# Side-chain swaps in a minibinder against an F5/8 type C domain-containing protein

The target was an F5/8 type C domain-containing protein from Euteleostomi.

Target sequence: MEELFVSDLLTECPYHRPLGFEAGSVSPDQVTCSNQDQYTGWFSSWLPSKARLNSQGFGCAWLSKFQDSSQWLQIDLSEVMVVSGILTQGRCDADEWITKYSVQYRTDEKLNWIYYKDQTGNNRVFYGNSDRSSSVQNLLRPPIVARYIRILPLGWHTRIALRLELLLCMNKCM

Starting binder sequence: QTLAERFMKRMRRLYRRLLRVETLEELQEVVREMKRLVKEVQEKLPQEEASKFTKGFEEMDDIYMEKKAEFKAREQ

The predicted pose of the binder on its target:
């Protein structure tokens, strides 16, 4: 009984804290995407740095340049952290959102990407959104140790559009 | 006419002007006007009304990127 509880605690995060997408404390240079060299427009909206949970206004989300399964949004946490959850939202001003995604992570830019796996050893598929406004939470069990995280859309309604928050694992409630 | 209808007419005029630009300098001039319109729409209209402009601005941004690439290739 005690061994099962210790094992469960090693695989679960006791407390979660937002990284700061919603709060606006994530620097624009921390968030990048596939085909970022194609974001040369005058409008400068829907850049990866616009993927902030609950943001409003023009360019309130990341909108990928292409609509296929090779696209990704990448977050550099600036240091190695313990990530315990992902919240996704669609676009604030159009009916566009991701419906499914997988996750890659690594601790160093020189290392290969690691896919987050399900219990069968396959790449875990997370369910995303079914409307533009609701926030969908996916907890990572177990949490991951990473500096770099990628969200890889696998399904979407109309276009790949994303507002995001990451949850960090905390040992204390504060 | 409502304020939103005035902004929409202005957007359509900028769209037509954008289609006719022939130089990088002309392109940049139109872009300055488009940026002013975006700012005014954001400041003066509620979110529901402002969101009606998004598709038009996206289309103009696509045209801008095509023309910018074309004009820069000609300079090479």

All structures were computed, and every statement about binding is a prediction from a modelled interface, not a measurement.

## F53I and K68H

The F53I/K68H form of the binder was predicted to grip the target less tightly than the starting design, which remained the baseline. On binder helix 3, F53 had grazed target F58, and K68 had hydrogen-bonded to the backbone of target T40. The shorter histidine may not have reached that far, but the variant could not be placed reliably, and neither swap could be singled out.

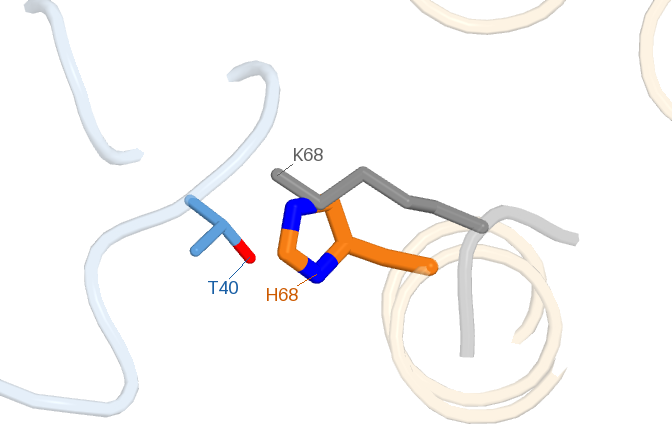
K68H near target T40, with the old side chain in gray, the new one in orange and the target residue in blue. Throughout, dashed lines are the polar contacts of just the one model drawn; the description keeps to bonds found in a majority of the models.

## Y64N

With Y64N, the predicted affinity for the target fell, and the swap was dropped. Binder Y64, on helix 3, had rested against target G41 and W42. No dependable pose emerged, although a small, polar amide would plausibly cover a tryptophan less well than an aromatic ring.

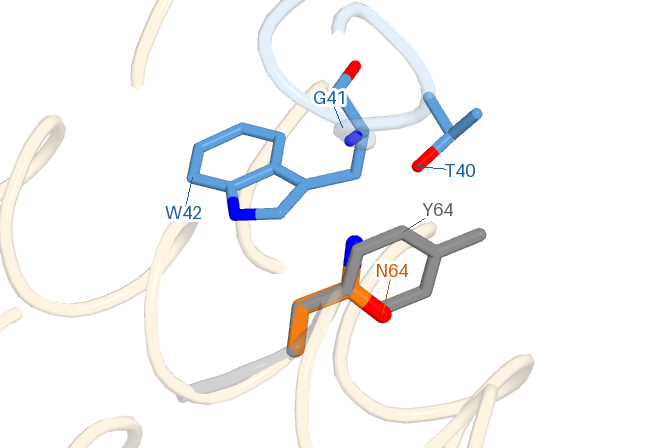
Y64N laid onto the baseline pose, beside target T40, G41 and W42.

## V41A and E58D

The variant carrying V41A and E58D was computed to bind more weakly than the baseline and was set aside. Binder V41, on helix 2, had touched target F58. Binder E58, on helix 3, had lain against target W46 and formed salt bridges with target R91 and R159. Alanine offers less nonpolar surface, and aspartate holds its charge on a shorter arm. Either loss could have mattered, and the variant's position was too uncertain to tell.

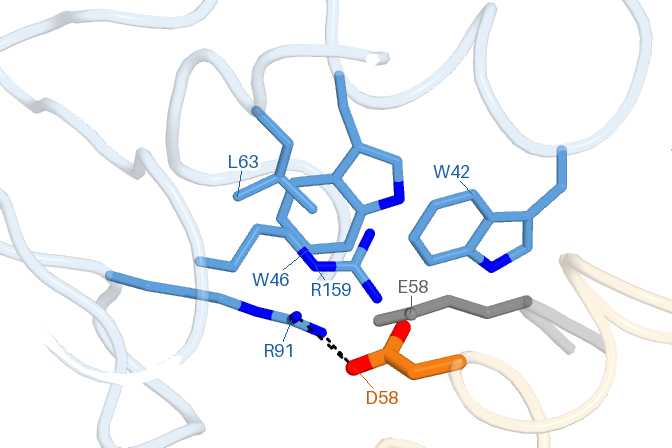
E58D among target W42, W46, L63, R91 and R159.

## Y64V

Predicted binding after Y64V was worse than that of the baseline, so tyrosine stayed. This variant also lacked a trustworthy pose. Since both polar asparagine and nonpolar valine fell short, the contact with target G41 and W42 probably depended on the ring's reach or flat face more than on hydrophobicity alone.

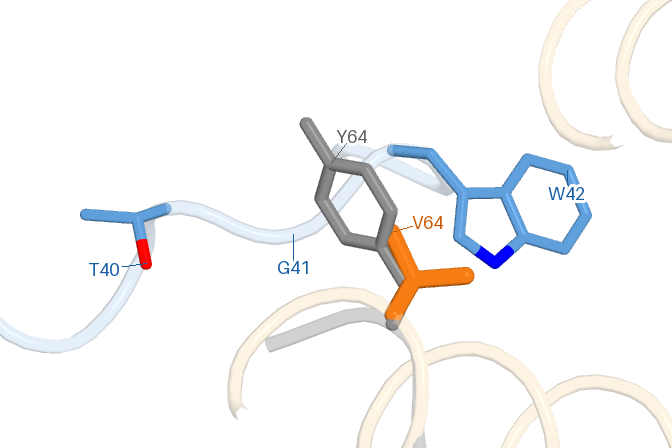
Y64V laid onto the baseline pose, beside target T40, G41 and W42.

## K55Y

K55Y amounted to a large gain for predicted binding and became part of the baseline. Binder K55, on helix 3, had made no lasting contact, whereas tyrosine lay against target A94 and hydrogen-bonded to target E96. A ring tipped with a hydroxyl appeared well suited to a loop that offered a methyl group near a carboxylate.

Elsewhere, binder Q47 met target G57 and hydrogen-bonded to the backbone of target C92, while binder T54 gained a bond to the backbone of target D93. Binder T54, Y64 and K68 lost their contacts with target W46, G41 and T40, respectively.

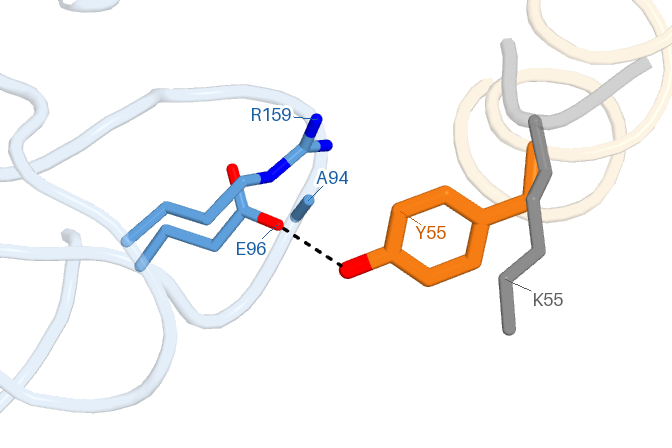
K55Y beside target A94, E96 and R159.

## K35A

The K35A form was modelled as holding the target less tightly and was not kept. Binder K35, on helix 2, had leaned on target W42, which alanine scarcely reached. Binder Q47 also lost its contact with target G57. Lysine's long hydrocarbon stem can cover part of an indole ring, and that was probably its role here.

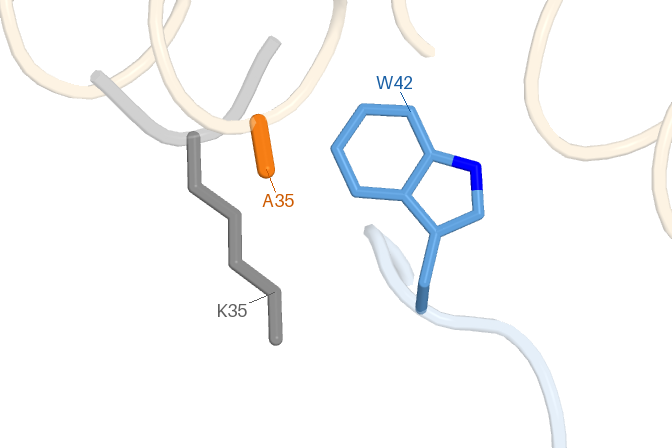
K35A beside target W42.

## A50I

With A50I, the computed affinity rose, and the variant became the baseline. Alanine at this helix 3 position had only brushed target F58, whereas isoleucine settled against both G57 and F58 of the target. The larger nonpolar group likely filled spare room beside that loop.

Binder F53 also closed on target F58, binder Q42 hydrogen-bonded to that residue's backbone, and binder S51 hydrogen-bonded to target R132. Binder Q47 gave up its packing against target G57.

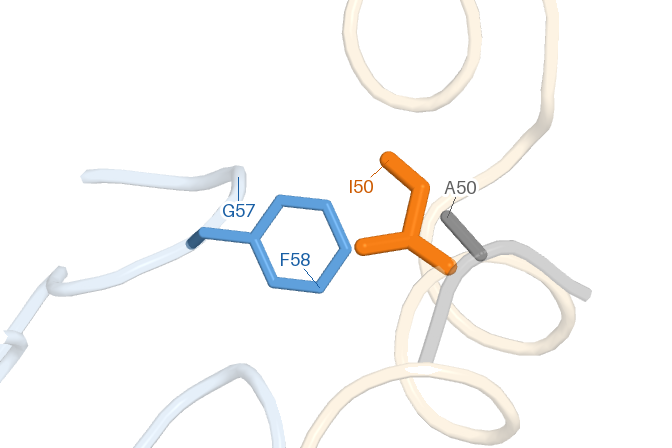
A50I beside target G57 and F58.

## S51A and D61N

Modelled binding after S51A and D61N, both on helix 3, was poorer than the baseline's, and neither was retained. Binder A51 still touched target D93 but had no hydroxyl to bond with target R132. Binder N61 preserved the aspartate's hydrogen bonds, including those to the backbone of target W42 and F43, while its packing shifted from target G41 to W42. The missing serine bond could explain the decline, as could the loss of charge, since a neutral amide generally accepts hydrogen bonds less strongly than a carboxylate.

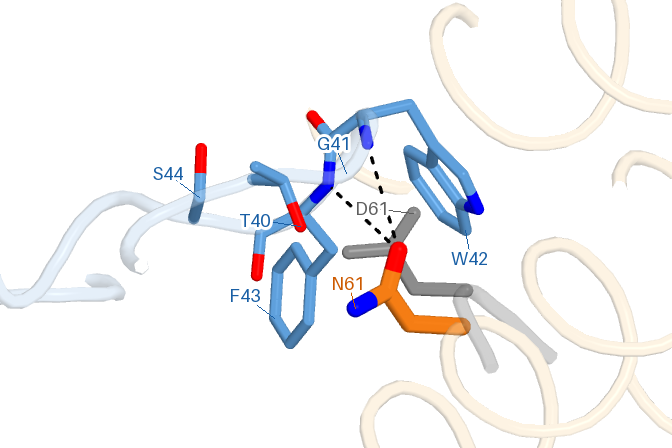
D61N beside target T40, G41, W42, F43 and S44.

## V38A and D61T

Taken together, V38A and D61T were a loss for predicted binding, and the baseline stood. Binder V38, on helix 2, had nestled among target W42, F43 and F58, but alanine only skimmed the phenylalanines. Binder T61 made glancing contact with target G41, W42 and F43, without the aspartate's hydrogen bonds. Binder S51 also lost its bond to target R132, and binder E58 its packing against target F43. This variant alone could not divide the cost between the swaps.

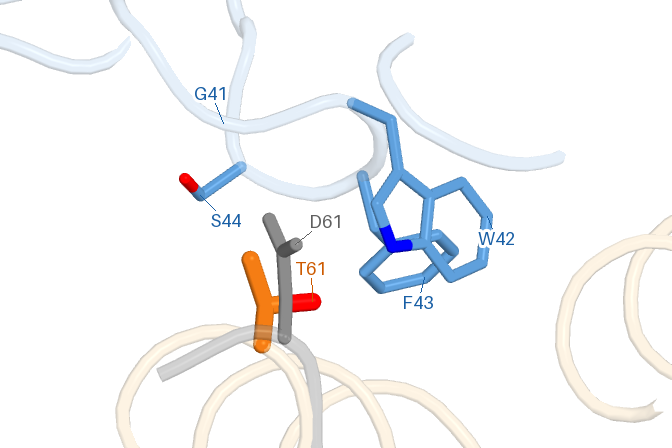
D61T beside target G41, W42, F43 and S44.

## E58W

The E58W form was predicted to grip the target far less tightly and was discarded. Binder E58 had touched target F43 and paired with target R91 and R159. Tryptophan is bulky and cannot form salt bridges, so lost charge pairing or crowding was a likely cause, though there was no reliable pose to confirm either.

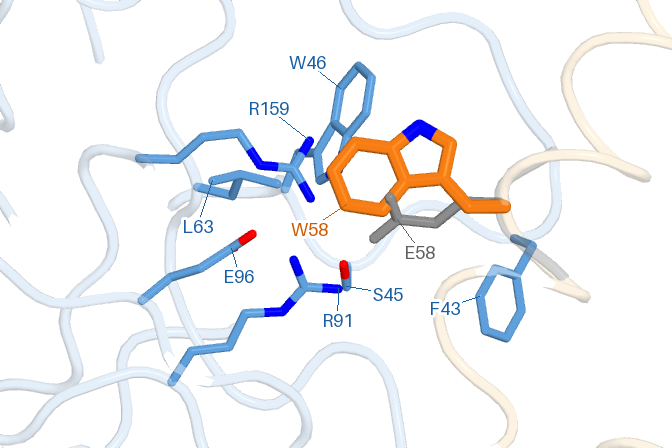
E58W laid onto the baseline pose, among target residues including F43, W46, R91 and R159.

## A4E and V38A

With A4E and V38A, the predicted affinity rose, and both swaps entered the baseline. Binder position 4, on helix 1, had no persistent target contact before or after. Binder A38 stayed against target W42 and F58 but lost target F43, while binder F57 gained contact with target W42.

A smaller residue may have let those rings approach, but the contacts did not establish which swap helped. The result did suggest that D61T had been the costly partner when V38A appeared earlier.

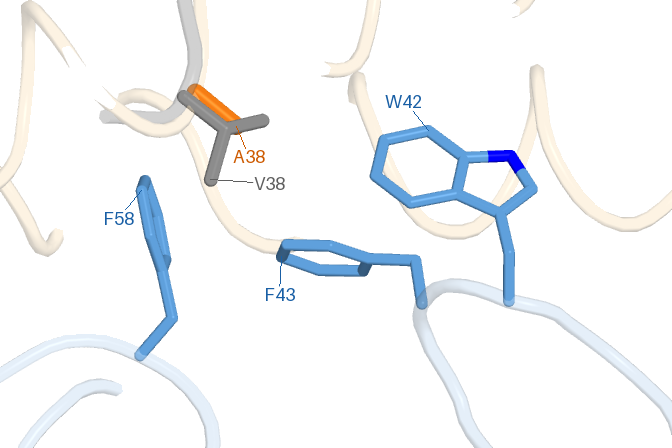
V38A among target W42, F43 and F58.

## F57E

The F57E variant was computed to bind far more weakly than the baseline, so phenylalanine stayed. From helix 3, binder F57 had pressed against target W42, F43 and F58. The variant had no well-defined placement, but burying a carboxylate among those rings would presumably sacrifice aromatic packing and strip water from an unpaired charge.

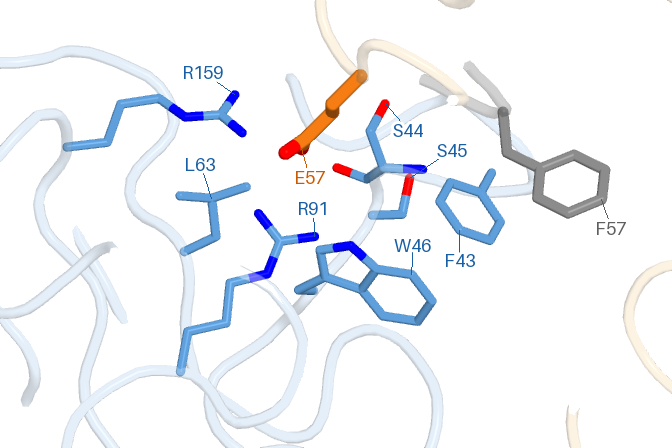
F57E laid onto the baseline pose, among target residues including F43, W46, R91 and R159.

## A38F

Predicted binding after A38F was worse than that of the baseline, which kept its alanine. Binder F38 reached target F43 as well as W42 and F58, just as valine once had, so the contacts alone did not explain the decline. One possibility was that a large ring crowded an aromatic cluster already occupied by binder F57.

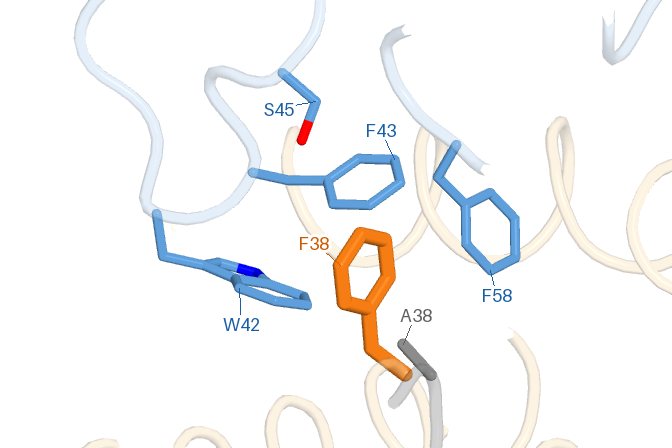
A38F among target W42, F43, S45 and F58.

## Y55K

Y55K proved a large loss for modelled binding, and tyrosine was retained. The restored lysine found no stable partner, giving up the packing against target A94 and E96 and the hydrogen bond to E96. Binder S51 also lost its bond to target R132. This mirrored the earlier K55Y result and suggested that a positive charge near this acidic loop was no substitute for a well-seated ring.

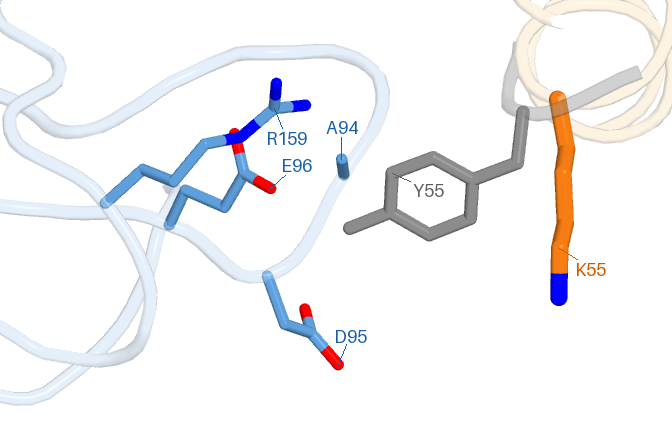
Y55K beside target A94, D95, E96 and R159.

## E58Y

The E58Y form was predicted to hold the target far less tightly and was not carried forward. Like the tryptophan variant, it could not be positioned with confidence. Tyrosine can form hydrogen bonds, but its neutral hydroxyl probably could not replace a carboxylate facing target R91 and R159.

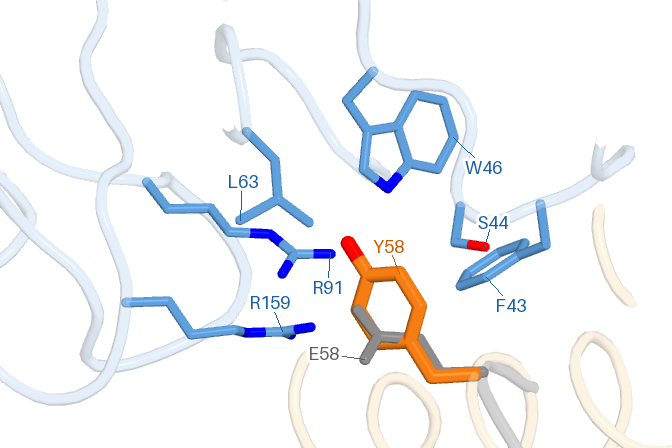
E58Y laid onto the baseline pose, among target F43, S44, W46, L63, R91 and R159.

## A4E, V38A, A50I and K55Y combined

The best design carried A4E, V38A, A50I and K55Y. It was predicted to bind far better than the starting design, and its interface was modelled with confidence.

Final binder sequence: QTLEERFMKRMRRLYRRLLRVETLEELQEVVREMKRLAKEVQEKLPQEEISKFTYGFEEMDDIYMEKKAEFKAREQ

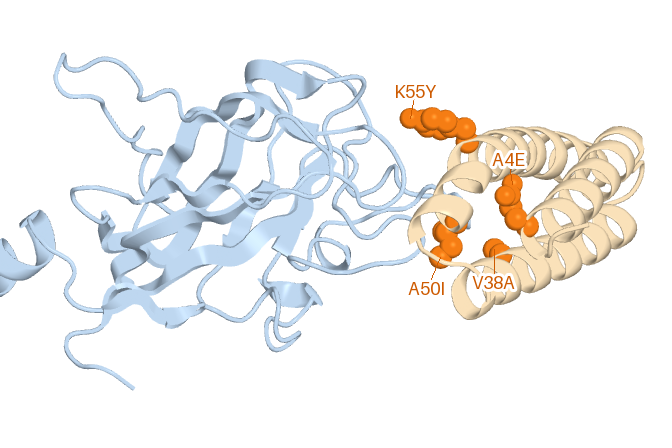
The whole final complex, with the target in pale blue, the binder in pale orange and the side chains that differ from the start as orange spheres.

## What this target wants from a binder

The predictions favored a binder whose helices 2 and 3 covered the target's aromatic loop residues W42, F43 and F58 with nonpolar surface. On the binder, that meant aromatic rings at 57 and 64, isoleucine at 50 and a long side chain at 35. Position 38 did best with alanine, although that gain came together with A4E.

Around this core, the predictions favored well-placed polar groups. Binder Y55, against target A94 and E96, gave the clearest gain, and binder E58 supplied a negative charge to target R91 and R159. Binder D61 bonded to the target backbone from W42 to S44, and binder S51 to target R132, though both were tested only in paired swaps.

The changes predicted to be most harmful were an aromatic residue at binder position 58, glutamate at 57 and a return to lysine at 55. Bulk at 38 and smaller side chains at 35 or 64 were also disfavored.